The starting design is an antibody Fv modelled against the circadian clock protein KaiB. Its structures and binding effects, like those that follow, are computed predictions and may be mistaken.

KaiB: MAGDDDTITILRLYVAGQTRRSVMALANLKAVCEQHLGSHYRIEVIDLLEHPQLAAGDQIVAVPTLVRRLPPPIKQLIGNLANTERLLVGLDLRPGTM

Starting Fv: VH: QVQLQESGPGLVKPSETLSLTCTVSGGSVISPFITGGWIRQPPGKGLEWIGSIDDSGSTYYNPSLKSRVTISVDTSKNQFSLKMNSMTAADTAVYYCARTKFGIIAFTGGGYDYQFAYWGQGTLVTVSS VL: QSALTQPPSVSGAPGQRVAISCTGSSANIGAGFYVHWYQQLPRTAPKLLIYGNSYRPSGVPDRFSGSQSGTSASLVITGLQPEDEADYFCQSYDDSLGALVFGTGTKVTVL

Co-folded model of the target and the binder:
Amino acid sequence: MAGDDDTITILRLYVAGQTRRSVMALANLKAVCEQHLGSHYRIEVIDLLEHPQLAAGDQIVAVPTLVRRLPPPIKQLIGNLANTERLLVGLDLRPGTM
Amino acid sequence: QVQLQESGPGLVKPSETLSLTCTVSGGSVISPFITGGWIRQPPGKGLEWIGSIDDSGSTYYNPSLKSRVTISVDTSKNQFSLKMNSMTAADTAVYYCARTKFGIIAFTGGGYDYQFAYWGQGTLVTVSS
Amino acid sequence: QSALTQPPSVSGAPGQRVAISCTGSSANIGAGFYVHWYQQLPRTAPKLLIYGNSYRPSGVPDRFSGSQSGTSASLVITGLQPEDEADYFCQSYDDSLGALVFGTGTKVTVL
Repeated sequence: MAGDDDTITILRLYVAGQTRRSVMALANLKAVCEQHLGSHYRIEVIDLLEHPQLAAGDQIVAVPTLVRRLPPPIKQLIGNLANTERLLVGLDLRPGTM
Repeated sequence: QVQLQESGPGLVKPSETLSLTCTVSGGSVISPFITGGWIRQPPGKGLEWIGSIDDSGSTYYNPSLKSRVTISVDTSKNQFSLKMNSMTAADTAVYYCARTKFGIIAFTGGGYDYQFAYWGQGTLVTVSS
Repeated sequence: QSALTQPPSVSGAPGQRVAISCTGSSANIGAGFYVHWYQQLPRTAPKLLIYGNSYRPSGVPDRFSGSQSGTSASLVITGLQPEDEADYFCQSYDDSLGALVFGTGTKVTVL
């Protein structure tokens, strides 16, 4: 499919300050993106302490929360993203076990 | 309160290397999500991003300048520095150091998008014989 | 040559509304990268005025507002004051250049 080769992956990581979990989530996410997406990704980090309105508007109920905006469909993962296999499956970069 | 101050020579001869240092006070030059950067402005002209250095020591350079530019950090002095080789008259500009604040940022495979919340006063560097 | 283009100047009388456009492309603003705005008073360093398209840092008056649509952004100053006379620059990231890019700059003149 044409989208698999040319699609830029657009991700948002919602955080509330520079907590250990949020730093860990970003580090884990960057490592996966660099290994599996080459240069075809963008990670946007949004601090809900500075922008609390985005929690309600984007339906964010916990932090850190990763949202994949592109490619469709939208995917969401909560937590520090420490389990690399779950992160890969959640981003459709590896088939799930089901 | 975070404050930045540039230091270095105001006059550089053609073909020589510019060396500038930015000293950060009231905050850290290194922490997660915090990036230091260098921006220049030729007299009467616009702003040009030179490059940046993040908390991991990763550097990001304007591709138009990258062959001549090195940015480094010295955490023991809470400083980051710019070296630019092979200076010419076209490099005459006010040089600013700047730092981000935690907030909206975006990472890409080749760099990232961020805002500069803190700026030094700027230092004029003239390249002349 | 510039990835972000602004009008060279705009002017208004005190109390009026002025708008400054920042015209980009699909490689920067149109790709969803943020727009930030800086105010530069004469012989001073730039000051962050708007970030993340529309957010004001503490201390910036609410007569300054930013917006983004498509490949362009706009800074609006309402209730123009004499102290608003300055240069204004937009900034974003351009994915095709692999660089942070500043707009061409706009001088606001208060009549």

Each chain is numbered sequentially. Antibody residues are marked HC (heavy chain) or LC (light chain), and unmarked residues are KaiB's.

CDR-H3 lies along a KaiB strand, with HC Ile105 and HC Phe107 making backbone hydrogen bonds to Val45 and Ile43, and HC Lys101 forming a salt bridge with Glu50. CDR-H1 rests against Gln18, Val23 and Leu26, while the light chain meets Arg42 and His51. Each round alters the best design so far, called the parent sequence.

## Round 1

What do HC I104F, I105V and F107Y do to CDR-H3?

The variant ranks lower. HC Phe104 trades contact with His51 for Ile46 and a backbone bond to Val45. HC Val105 stops packing on Val45, and HC Tyr107 loses Lys30. The strand pairing survives, so thinner side-chain packing may be the cost. The starting design remains the parent sequence.

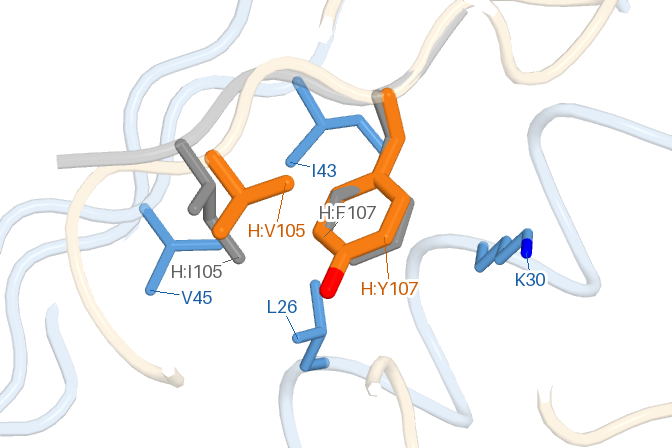
HC F107Y and I105V near Leu26, Lys30, Ile43 and Val45, with old side chains gray, new ones orange and KaiB residues blue. The close-ups each come from a single predicted structure, whose polar contacts are dashed; the text follows the consensus of the predictions, so the two can differ.

## Round 2

How does HC F107Y fare alongside HC G103S and G109A?

Computed binding goes up, and all three substitutions carry forward. Both glycines only grazed KaiB. Now HC Ser103 bonds backbone to backbone with Asp47, hydrogen-bonds to His51 and packs on Glu50, while HC Ala109 lies against Ser39 and Tyr41. HC Tyr107 keeps the phenylalanine's contacts. Small side chains plausibly fill space the glycines left empty, though no substitution is tested alone.

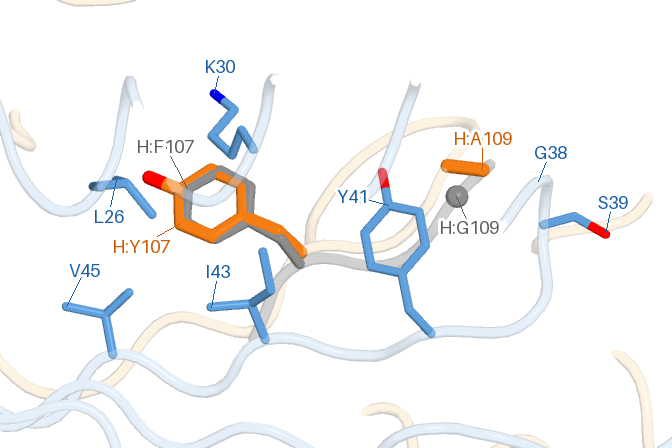
HC F107Y and G109A with Leu26, Lys30, Ser39, Tyr41 and Val45.

## Round 3

What follows from pairing HC I104F with LC F33D?

The pair is predicted to impair binding and is dropped. HC Phe104 leans on Glu50 instead of His51, and CDR-H1 loses contacts with Gln18. In CDR-L1, LC Asp33 replaces a ring with no steady contact here, but only brushes Arg42. Both phenylalanine variants at HC 104 leave His51, suggesting an awkward fit.

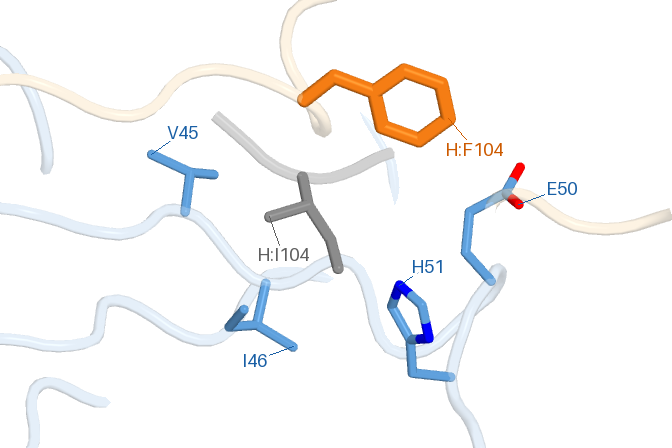
HC I104F beside Val45, Ile46, Glu50 and His51.

## Round 4

What happens when HC F102L and Y112G remove two CDR-H3 rings?

This is expected to enhance affinity, and it becomes the parent sequence. HC Leu102 keeps Val15 and Asp47, exchanging Gln18 and Val45 for Gly17. HC 112 has no steady contact before or after. HC Phe33 and HC Ile105 gain packing on Val45, and HC Asp54 forms a salt bridge with Lys30. Less bulk may let the loops settle more closely.

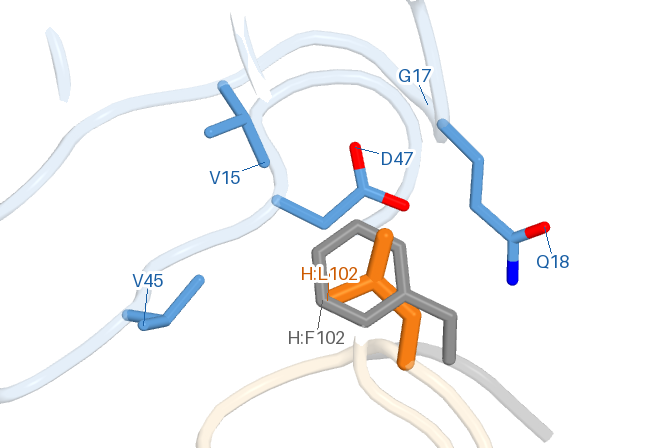
HC F102L among Val15, Gly17, Gln18, Val45 and Asp47.

## Round 5

How does the interface respond to HC L102D with LC Y34F?

The design ranks far lower and is set aside. No reliable pose emerges, so its contacts are unknown. LC Tyr34 had hardly touched Glu44, whereas HC Leu102 sat against Val15, Gly17 and Asp47. An aspartate there would put negative charge beside both a nonpolar side chain and another acid, making it the likelier cause.

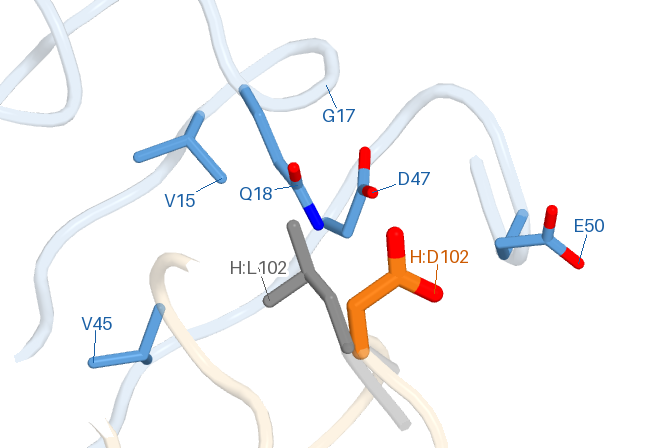
HC L102D with Val15, Gly17, Asp47 and Glu50.

## Round 6

What comes of HC L102T together with LC Y51S and Y55T?

Computed binding goes down, leaving the parent sequence in place. HC Thr102 hydrogen-bonds to Gln18 but gives up Val15 and Gly17. LC Ser51 scarcely reaches His51, which the tyrosine both packed against and hydrogen-bonded, although LC Thr55 adds a bond to it. The new polar contacts apparently cannot replace the lost packing.

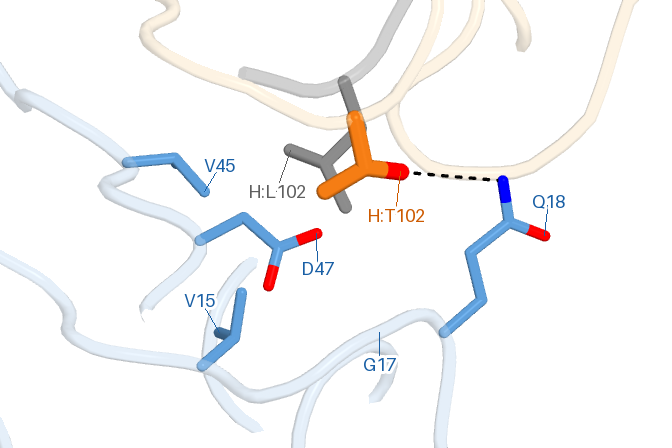
HC L102T near Val15, Gly17, Gln18 and Asp47.

## Round 7

Where do HC I34T, HC L102A and LC Y34W leave the design?

It ranks about level, so the parent sequence stays. HC Ala102 gives up the leucine's packing, and HC Thr34 loses a faint contact with Gln18. LC Trp34, however, packs on Glu44 and Ile46, where tyrosine had only skimmed Glu44. The larger ring may offset the loss at HC 102.

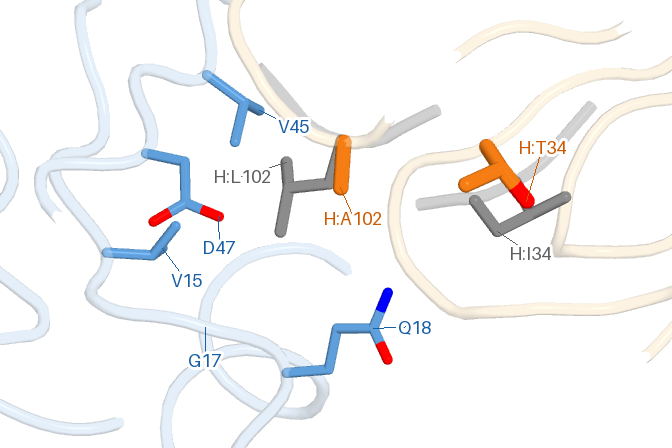
HC L102A and I34T with Val15, Gly17, Gln18 and Asp47.

## Round 8

What is the effect of HC P32F and Y107D?

Together they are expected to reduce affinity sharply, and neither is kept. The model finds no dependable pose. HC Pro32 had packed on Val23 and bonded to Gln18 through its backbone, while HC Tyr107 covered Leu26, Lys30 and Val45. Aspartate probably suits that largely nonpolar patch poorly, but replacing a rigid proline could also disturb CDR-H1.

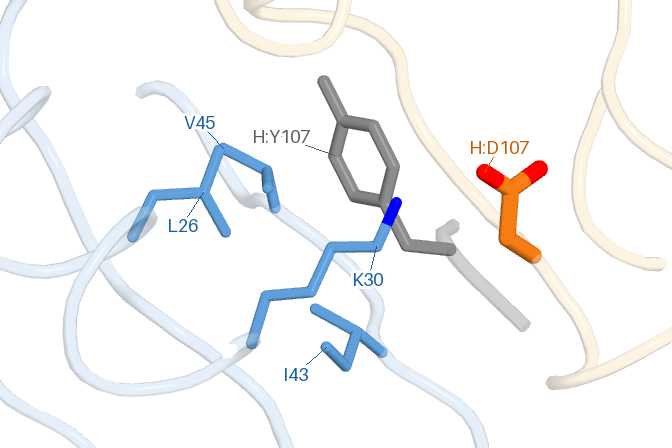
HC Y107D beside Leu26, Lys30, Ile43 and Val45.

## Round 9

How do HC I105V and LC Y55R compare with the parent sequence?

The variant is expected to be a much weaker binder and is discarded. HC Val105 retains both the backbone bond and the packing with Val45. In CDR-L2, LC Arg55 still touches His51 and adds Leu54. Positive charge may be unwelcome beside those residues, but the contacts do not explain so large a drop.

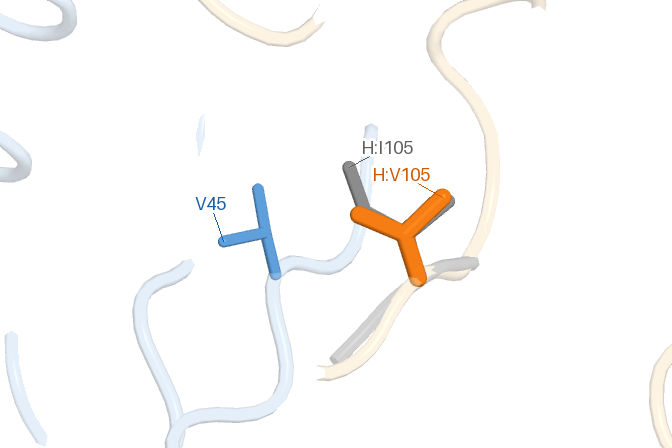
HC I105V next to Val45.

## Round 10

What do the conservative substitutions HC D54N and L102I bring?

They are predicted to impair binding, so the parent sequence stands. In CDR-H2, neutral HC Asn54 loses the salt bridge to Lys30. HC Ile102 keeps Gly17 and Asp47 but touches Gln18 instead of Val15, perhaps because it branches nearer the backbone than leucine. Either loss could matter.

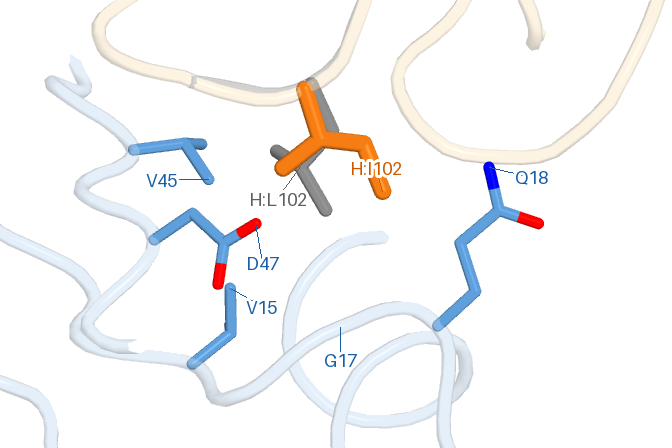
HC L102I among Val15, Gly17, Gln18 and Asp47.

## Round 11

How does the combination of HC I104M, HC A109G and LC Y55F perform?

It ranks lower and is not kept. HC Met104 holds His51 and adds Ile46, and LC Phe55 packs on His51 as tyrosine did. HC Gly109, though, loses the alanine's packing on Ser39 and Tyr41, and the HC Asp54 bridge to Lys30 disappears. These losses seem to outweigh the added contact.

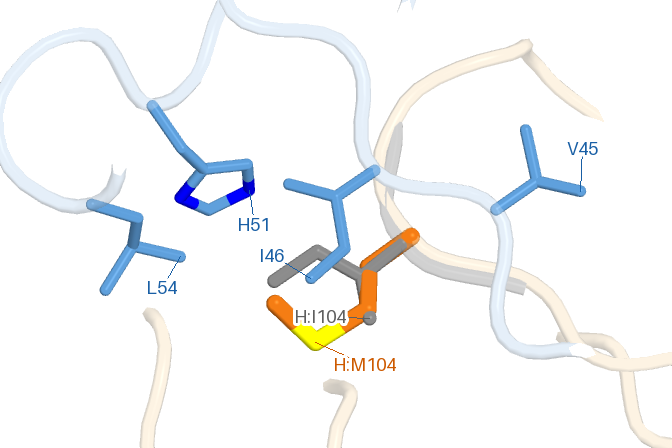
HC I104M with Val45, Ile46, His51 and Leu54.

## Round 12

And if LC Y55F comes with HC I105L and A109W?

Computed binding falls, and the parent sequence is retained. HC Leu105 keeps its backbone bond to Val45 but not the packing. HC Trp109 touches Ser39 and loses Tyr41, suggesting that a bulky ring fits less neatly than a methyl group. LC Phe55 adds Leu54, and the Lys30 salt bridge passes from HC Asp54 to HC Asp55.

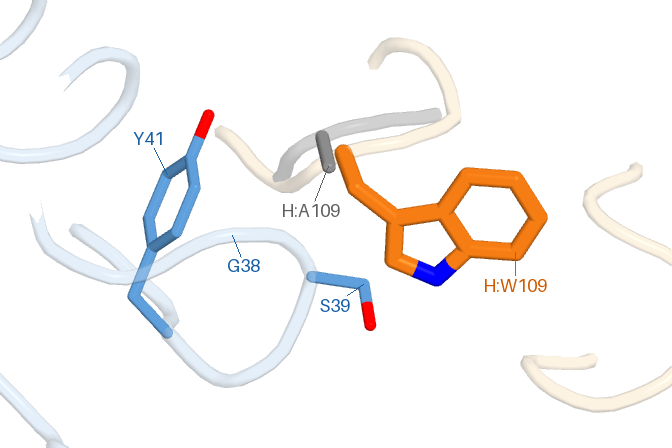
HC A109W near Gly38, Ser39 and Tyr41.

## Round 13

What results from HC I105V, HC Y107F and LC F33Y?

Predicted binding is essentially unchanged, and the parent sequence stays. All three positions keep their contacts: HC Val105 with Val45, HC Phe107 with Leu26, Lys30, Val45 and Ile43, and LC Tyr33 with Arg42, which LC Phe33 now also touches in the parent sequence. The ring at HC 107 appears to matter more than its hydroxyl. This tolerance of valine also points to LC Y55R in round 9.

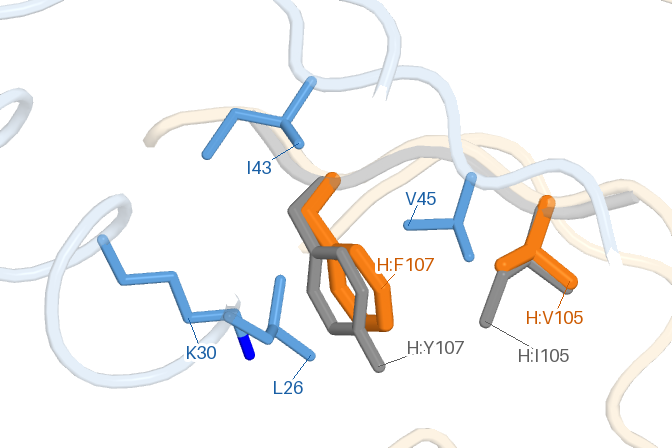
HC Y107F and I105V with Leu26, Lys30, Ile43 and Val45.

## Round 14

What happens with HC I104D, HC I105M and LC F33N?

The design ranks much lower and is abandoned. HC Asp104 replaces packing on His51 with a negative charge close to Glu50, where repulsion is likely. HC Met105 keeps only the backbone bond to Val45, and LC Asn33 loses Arg42. The pose shifts, and CDR-H1 sheds contacts with Gln18 and Ser22.

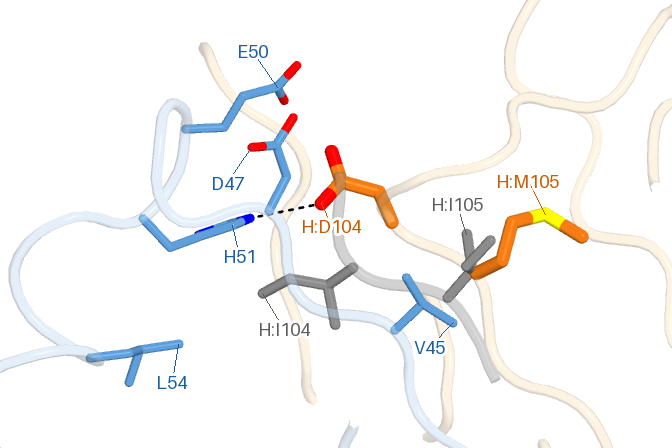
HC I105M and I104D near Val45, Asp47, Glu50 and His51.

## Round 15

How do HC D54Q, HC I105V and LC F33D work together?

They are predicted to improve binding and form the new parent sequence. LC Asp33 replaces ring packing on Arg42 with a salt bridge, absent in round 3, and HC Asp113 forms another to the same arginine. HC Gln54 gives up its bridge to Lys30, while HC Val105 keeps just the backbone bond to Val45. Charge pairing around Arg42 is the likeliest gain.

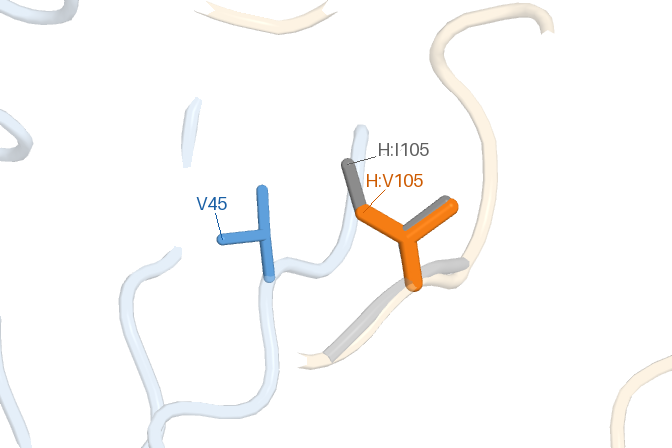
HC I105V beside Val45.

## Round 16

What do HC Q54D, V105I and A109R change?

Computed binding drops steeply, so the parent sequence is kept. HC Asp54 regains the Lys30 bridge, and HC Ile105 packs on Val45 again. HC Arg109 keeps Ser39 and Tyr41 and adds a backbone bond to Tyr41, while HC Leu102 loses Val15. The contacts hardly account for the fall. Since the other two substitutions restore earlier residues, the long, charged arginine is the main suspect.

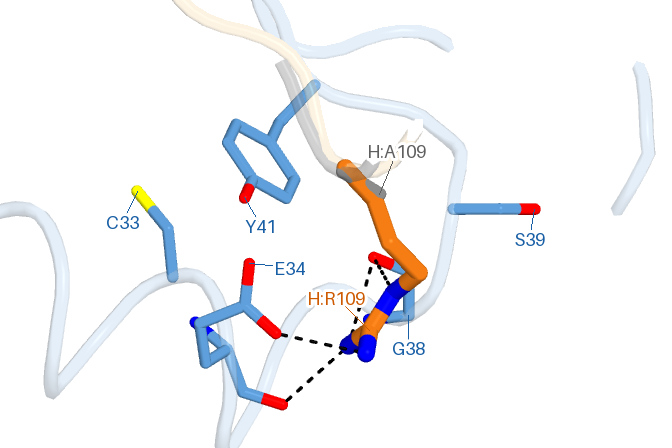
HC A109R with Cys33, Glu34, Gly38, Ser39 and Tyr41.

## What KaiB asks of a binder

The best design comes from round 15 and ranks far above the start, with a confidently predicted interface. It carries HC D54Q, F102L, G103S, I105V, F107Y, G109A and Y112G, plus LC F33D.

Best design: VH: QVQLQESGPGLVKPSETLSLTCTVSGGSVISPFITGGWIRQPPGKGLEWIGSIQDSGSTYYNPSLKSRVTISVDTSKNQFSLKMNSMTAADTAVYYCARTKLSIVAYTAGGGDYQFAYWGQGTLVTVSS VL: QSALTQPPSVSGAPGQRVAISCTGSSANIGAGDYVHWYQQLPRTAPKLLIYGNSYRPSGVPDRFSGSQSGTSASLVITGLQPEDEADYFCQSYDDSLGALVFGTGTKVTVL

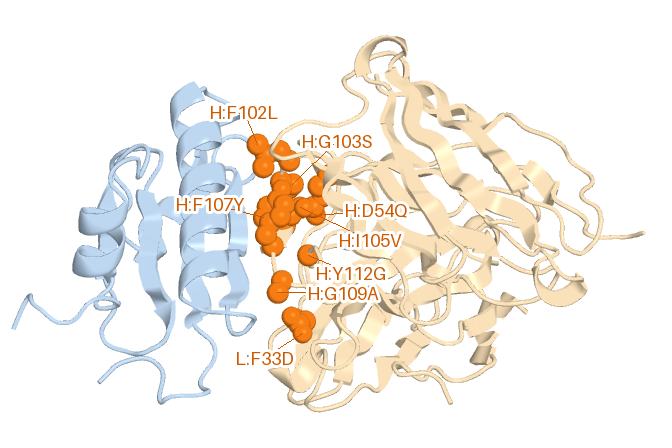
The whole final complex, with KaiB pale blue, the antibody pale orange and side chains that differ from the start as orange spheres.

The predictions favor a CDR-H3 that pairs with KaiB's strand, bonding through HC 103, 105 and 107 to the backbone of Asp47, Val45 and Ile43. They favor leucine at HC 102 against Val15, serine at HC 103 and isoleucine at HC 104 by His51, valine or isoleucine at HC 105, an aromatic ring at HC 107 over Leu26, and alanine at HC 109.

Around this core, HC Phe33 covers Val23 and Leu26, and LC Tyr51 and LC Tyr55 pack on His51. Opposite charges complete the modelled interface: HC Lys101 with Glu50, HC Asp55 with Lys30, and LC Asp33 and HC Asp113 with Arg42.

The predictions disfavor aspartate at HC 102, 104 or 107, phenylalanine at HC 104, bulky side chains at HC 109, and arginine at LC 55. Each was tried only alongside other substitutions, so these cautions are inferences.